Designing a nanobody against a DNA alkylation repair protein

The target, a DNA alkylation repair protein from an Acidobacteriota bacterium: MCFNLFDRTPHAWAKVTQWSSSKDEFVKRTAFALLWSLSVHDKRAGNEPFVQGLVLVERADDDERNFVKKAVNMALRAIGKRNRALNTAAVSVARRLAGSRNATARWVGKDALRETVGRSEETIKRPLTLSAMCCPSQTAPPTP

The starting nanobody: EVQLVESGGGLVQAGGSLRLSCVASGIIASSYALAWYRQPPGNERDWVATISKKGIMYADSVKGRFTVSRDNAKNTLYLQMNSLEPEDTATYYCWDFSEQIWGQGTLVTVSS

Backbone model:
Amino acid sequence: MCFNLFDRTPHAWAKVTQWSSSKDEFVKRTAFALLWSLSVHDKRAGNEPFVQGLVLVERADDDERNFVKKAVNMALRAIGKRNRALNTAAVSVARRLAGSRNATARWVGKDALRETVGRSEETIKRPLTLSAMCCPSQTAPPTP
Amino acid sequence: EVQLVESGGGLVQAGGSLRLSCVASGIIASSYALAWYRQPPGNERDWVATISKKGIMYADSVKGRFTVSRDNAKNTLYLQMNSLEPEDTATYYCWDFSEQIWGQGTLVTVSS
């Protein structure tokens, strides 16, 4: 794999991978916040890096630290919203997490399934208030 | 240095089956995740399946027909391909997530 310093997208993905294994809570949270941001904002990326992002999400499914687990959940949900192929993959991960013996993983998975599987019908039938239309969790801007 | 070598490709008729192997020169058991990708002739590389320590994911186009597995004792990743269709024709590559390396590929041709 070539790292291209002139292409901001490859640089950002390298940081997601590097930071997602950090022992530091805020560095690891930043990895998943960056994954979330790429999922929402990078319109040019294909599916390949987001499939790899789901591997990182599942690897971190048992991290009970509040900032990490919320960022992991947000990233999982955001990947599942990109398109049908990524939705199928994200639902597969979320179902496995929802069946986990680990309470953190169960929360991450069950919360994601509620949005990812039934999102369009539930959204149409339940108009959201302004506060409910904000991101599901507060995310401070990531700091390196 | 880890190297990955795919094998098991060949010519098969539609509806048939093949099993691909990917043998690693290093210890594949230490890799967190391994994946299969494929590149159809004249097209971009497509994700097929990923097996990690937490579980398995499949692309929609192969779900139910392909099964990925690993044998850590043999340092081998497998892809069992059933109910093959002409659109499965591609060069198949394995990928090691931890080492960030590709194999050289093995060609699968599915004739109608």

Residues are numbered sequentially along each chain, not by an antibody scheme. The site is mostly helical, with the target's greasy V51, L54, V55, L56 and V93 lying among its charged E48, E58, R59, D61 and R96. The binder meets it with all three CDR loops and with framework residues Y37 and W47.

All structures and effects on binding here are computed predictions, not measurements. Each design changes the incumbent, the best binder so far, which is replaced only when beaten.

How does a design with K to L at position 54, M to A at 57 and S to F at 98 compare with the starting binder?

Prediction: It binds far more weakly. In the incumbent, CDR2's K54 forms a salt bridge with target D61, M57 rests on target L54 and V93, and CDR3's S98 has no steady partner. The design has no reliable pose, so its new contacts are unknown.

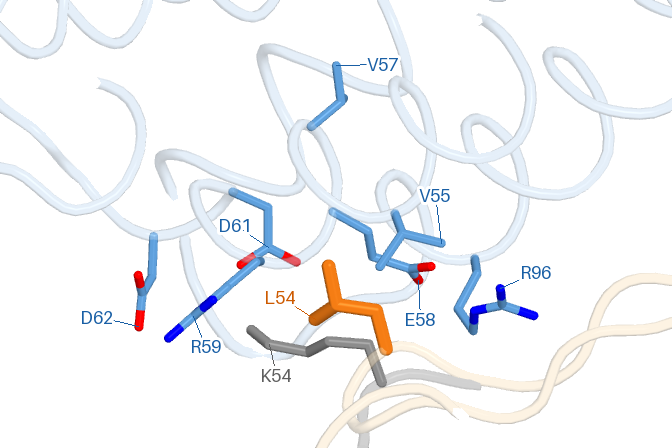
K to L at 54, overlaid on the earlier pose near target E58, D61 and R96, with the old side chain gray, the new one orange and the target blue. These views use one predicted model apiece and draw its polar contacts as dashes; a bond that most other predictions lack is treated as absent in the text.

Do K to L at position 54 and S to F at 98 leave affinity intact?

Prediction: No, affinity drops sharply. The pose is again uncertain although binder M57 remains, so trimming that residue cannot be the whole explanation for the previous result.

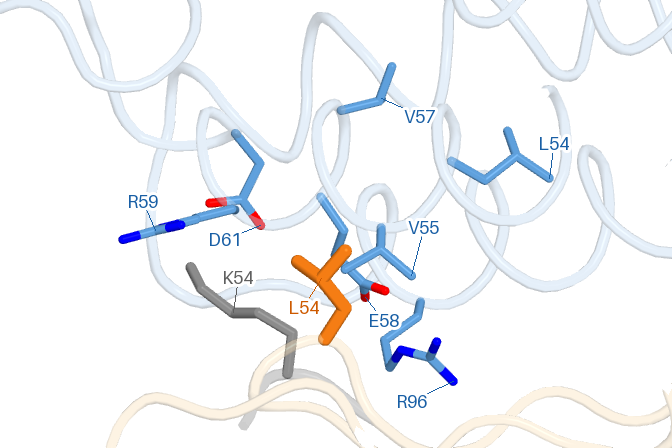
K to L at 54, overlaid on the earlier pose near target E58, D61 and R96.

After K to Q at position 54, G to D at 55 and M to H at 57, how well does the nanobody bind?

Prediction: Probably far less well, with no settled pose. Binder G55 only grazed target R96. A charge there and a polar ring in place of methionine may suit the nearby greasy surface poorly, but the changes cannot be separated.

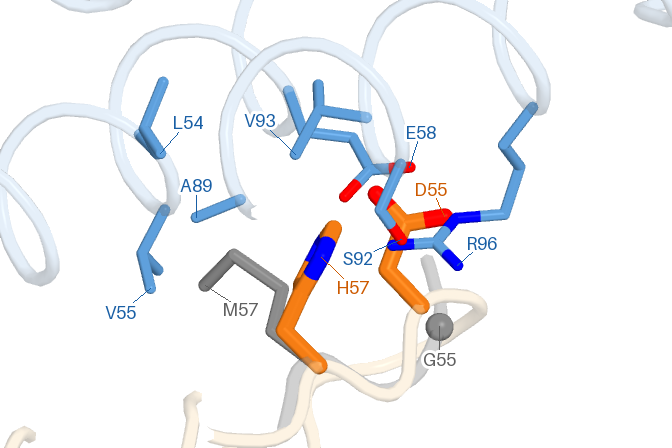
M to H at 57 and G to D at 55, overlaid on the earlier pose near target L54, V93 and R96.

Is a design with K to R at position 53 and S to F at 98 an improvement?

Prediction: No, a large step backward. Neither binder residue had a steady contact to lose, and no trustworthy pose emerges, so the contacts do not explain it.

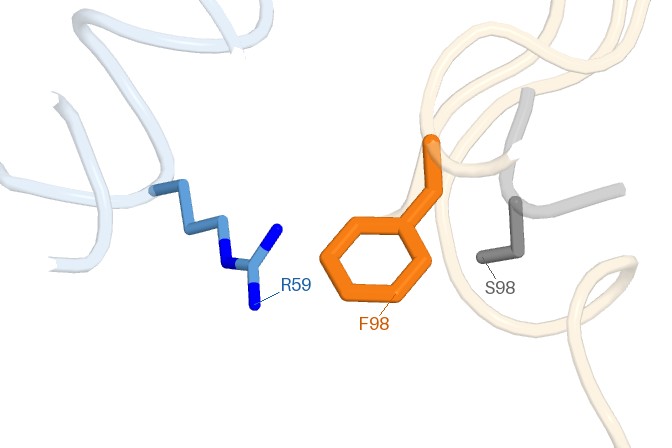
S to F at 98, beside target R59.

How does a design with K to L at position 54, G to V at 55 and S to F at 98 compare with the incumbent?

Prediction: It binds far more tightly and becomes the incumbent. The pose shifts. Binder L54 gives up the lysine's salt bridge and nestles against target E58, V93, R96 and L97. Binder V55 meets target L54 and V55, while F98 lies on target V55 and R59. Binder Y37 also gains a hydrogen bond to target E48, though Y32 leaves target V55.

Only the valine distinguishes this design from the second, so it is decisive in this combination. It may both cover greasy surface and stiffen a loop that glycine left flexible.

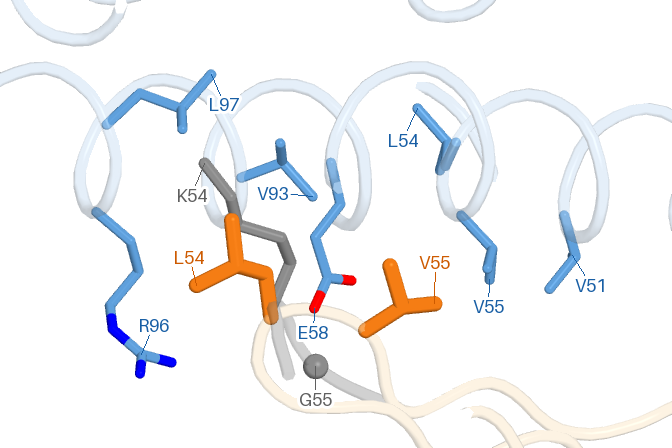
K to L at 54 and G to V at 55, with the old binder overlaid on the new pose near target L54, V55, V93 and L97.

Do K to R at position 53, L to F at 54 and M to A at 57 leave affinity intact?

Prediction: Yes, it is about the same, and the incumbent stays. Binder R53 adds a salt bridge to target E58, and F54 keeps the leucine's partners. Binder A57 holds target V51 but loses A85, L86 and A89. Gain and loss may cancel.

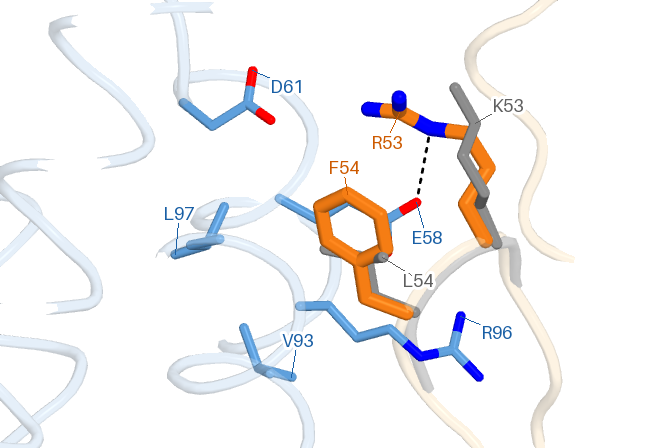
L to F at 54 and K to R at 53, near target E58, V93, R96 and L97.

After S to N at position 52 and F to Y at 97, how well does the nanobody bind?

Prediction: Probably much less well, with no dependable pose. Binder S52 was hydrogen-bonded to target E58, and F97 lay against target Q52 and V55. Either slightly larger replacement might crowd a close fit.

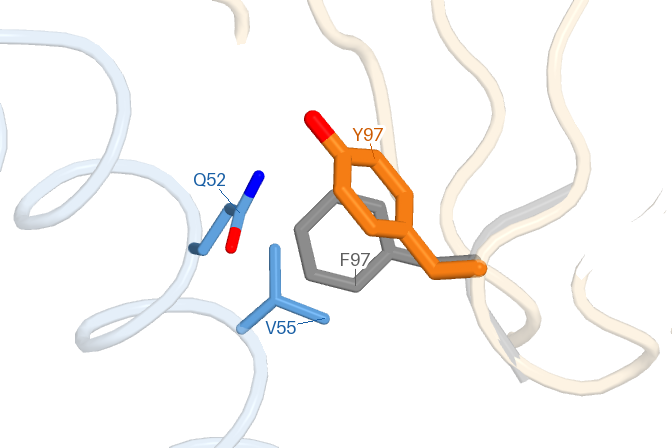
F to Y at 97, overlaid on the earlier pose beside target Q52 and V55.

Would K to R at position 53, M to I at 57 and F to S at 98 improve on the incumbent?

Prediction: No, a step backward. Binder R53 bridges to target D61, but I57 reaches less surface than methionine, and S98 lets go of target V55 and R59. Binder V55 and F97 also lose target V55, although Y32 regains it. Since arginine at 53 and an even smaller residue at 57 were tolerated together, the missing ring at 98 is the likeliest cause.

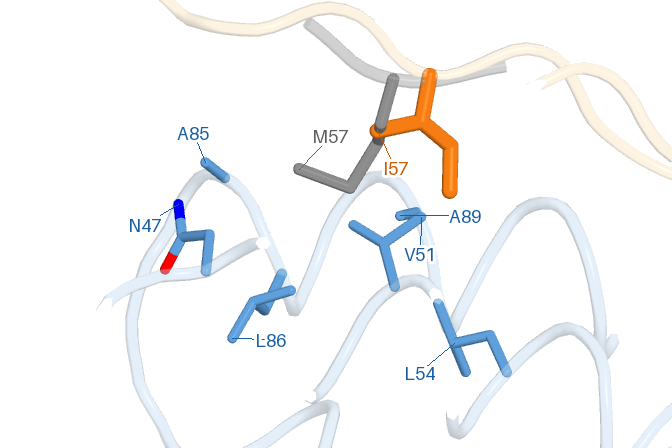
M to I at 57, near target V51, A85, L86 and A89.

How does a design with S to R at position 52 and K to D at 53 compare with the incumbent?

Prediction: It binds far more weakly and finds no clear pose. Binder S52 and the backbone of K53 both hydrogen-bonded to target E58. Arginine may be too bulky at 52, and aspartate at 53 may be repelled by target E58 and D61.

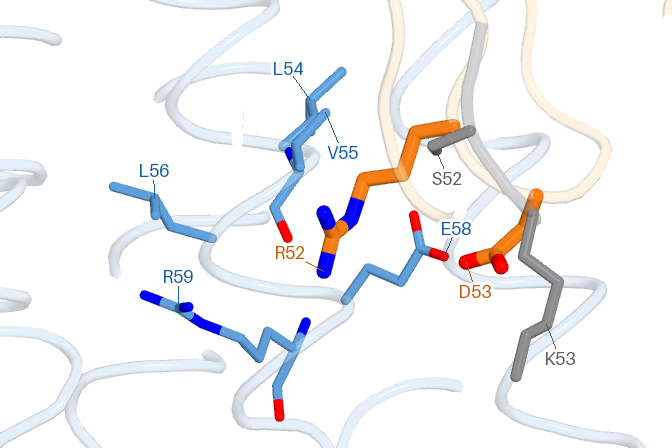
S to R at 52 and K to D at 53, overlaid on the earlier pose near target V55, E58 and R59.

Do V to P at position 55 and F to G at 97 leave affinity intact?

Prediction: No, affinity falls steeply and the pose is unresolved. Both original binder side chains touched target V55. Glycine removes a whole ring from that patch, and proline may distort CDR2.

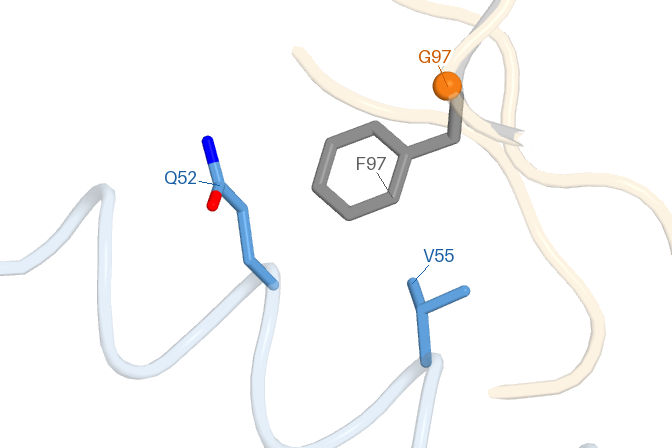
F to G at 97, overlaid on the earlier pose beside target Q52 and V55.

After F to H at position 97 and F to Y at 98, how well does the nanobody bind?

Prediction: Probably about as well as before, so the incumbent stays. Both new rings keep the old partners, and H97 adds a hydrogen bond to target Q52. Binder Q100 gains target T17, while binder V55 slips off target V55. These positions seem able to accept some polarity within a ring.

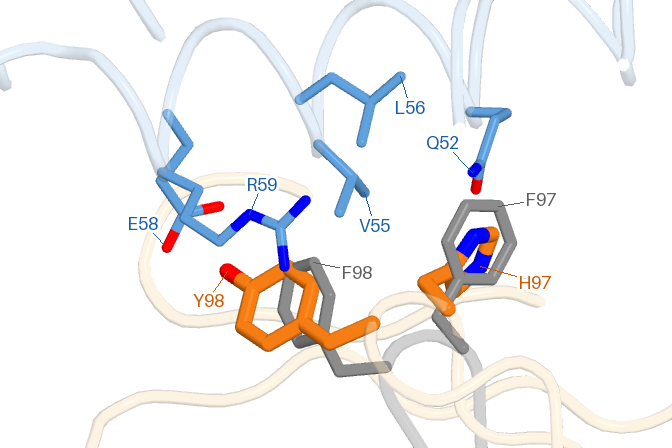
F to H at 97 and F to Y at 98, near target Q52, V55 and R59.

Is a design with T to Y at position 50 and K to R at 53 an improvement?

Prediction: Yes, and it becomes the incumbent. In CDR2, T50 touched only target V51, whereas Y50 also reaches target Q52 and hydrogen-bonds to it. Binder R53 keeps its backbone bonds and adds salt bridges to target E58 and D61, an acidic pair well suited to arginine's broad positive tip. The gain comes despite binder D46 now lying near the like-charged target E48. Neither change is tested alone, so they share the credit.

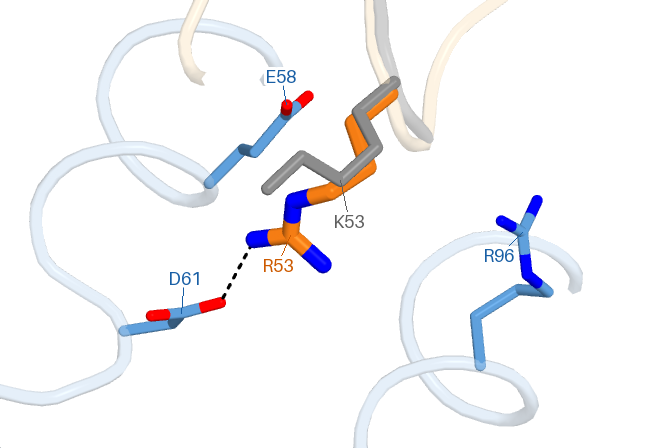
K to R at 53, near target E58, D61 and R96.

How does a design with Y to F at position 32 and L to Y at 54 compare with the incumbent?

Prediction: It binds far more weakly. In CDR1, Y32 just brushed target E58, and F32 has no steady contact. Binder Y54 keeps the leucine's partners and adds a hydrogen bond to target D61, but R53 loses its packing and salt bridge with target E58. That disruption may contribute, though the contacts hardly explain so large a drop.

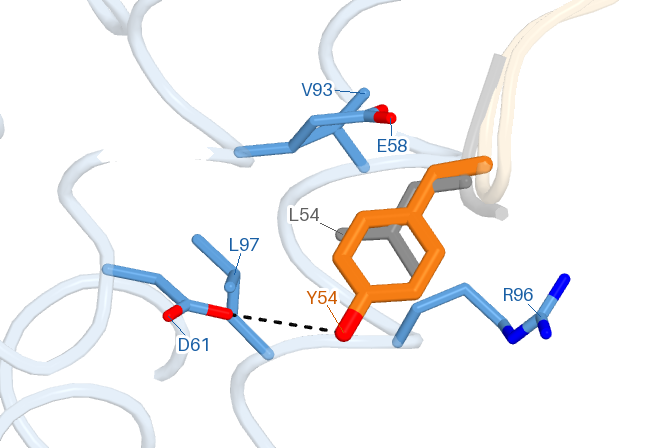
L to Y at 54, near target E58, D61, V93 and L97.

Do R to F at position 53, M to S at 57 and F to Y at 97 leave affinity intact?

Prediction: No, affinity drops greatly, with no credible pose. Phenylalanine cannot replace the salt bridges of binder R53, and serine offers little to M57's partners, target N47, V51, A85 and L86. Tyrosine at 97 appears in a second large loss, again alongside other changes.

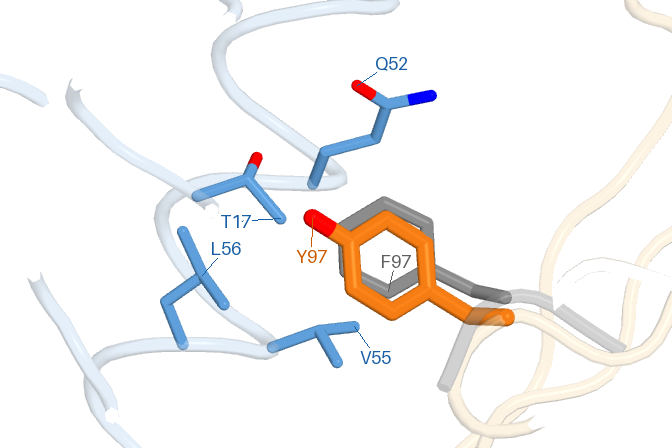
F to Y at 97, overlaid on the earlier pose near target Q52, V55 and L56.

After Y to D at position 50 and F to W at 98, how well does the nanobody bind?

Prediction: Probably far less well, and its placement is uncertain. Aspartate replaces the ring on target V51 and Q52 with a negative charge, not far from target E48. Tryptophan may also be too large for the spot on target V55 and R59.

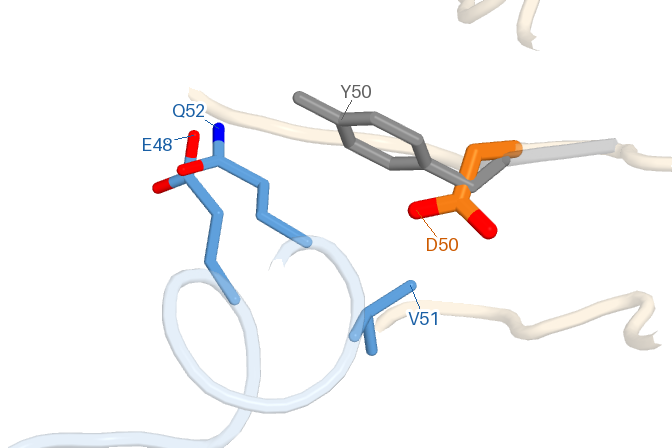
Y to D at 50, overlaid on the earlier pose near target E48, V51 and Q52.

The best design overall carries Y50, R53, L54, V55 and F98. It has a confidently modelled interface and is predicted to bind far better than the start.

Its sequence: EVQLVESGGGLVQAGGSLRLSCVASGIIASSYALAWYRQPPGNERDWVAYISRLVIMYADSVKGRFTVSRDNAKNTLYLQMNSLEPEDTATYYCWDFFEQIWGQGTLVTVSS

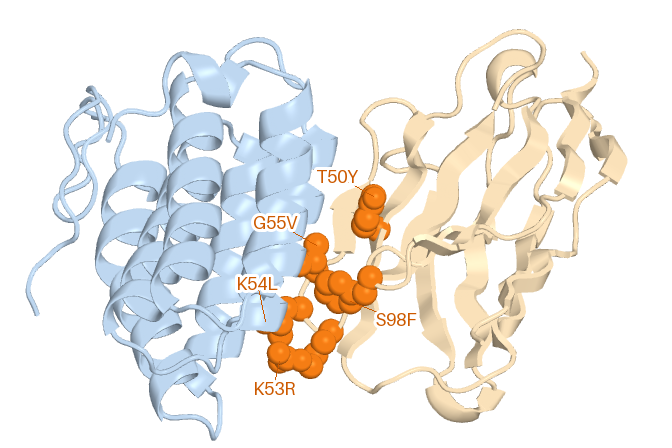
The final complex, with the target pale blue, the binder pale orange and side chains that differ from the start as orange spheres.

For this target, the predictions favor greasy side chains at the center and polar partners around them. In CDR2, that means valine at 55 against target L54 and V55, together with leucine, or perhaps phenylalanine, at 54 against target V93 and L97. In CDR3, they favor rings at 97 and 98 over target V55, with phenylalanine at both or histidine paired with tyrosine. Around this core, they favor tyrosine at 50 for target V51 and Q52, a small serine at 52 for target E58, and arginine at 53 for target E58 and D61. Framework Y37 and W47 cover target E48 and V51, while position 57 appears more forgiving.

The predictions argue against stripping the CDR3 rings, placing acids at binder positions 50, 53 or 55, enlarging 52, and using proline at 55, tyrosine at 54 or 97, or tryptophan at 98. Each of these came with other changes, so they are cautions rather than separately established effects.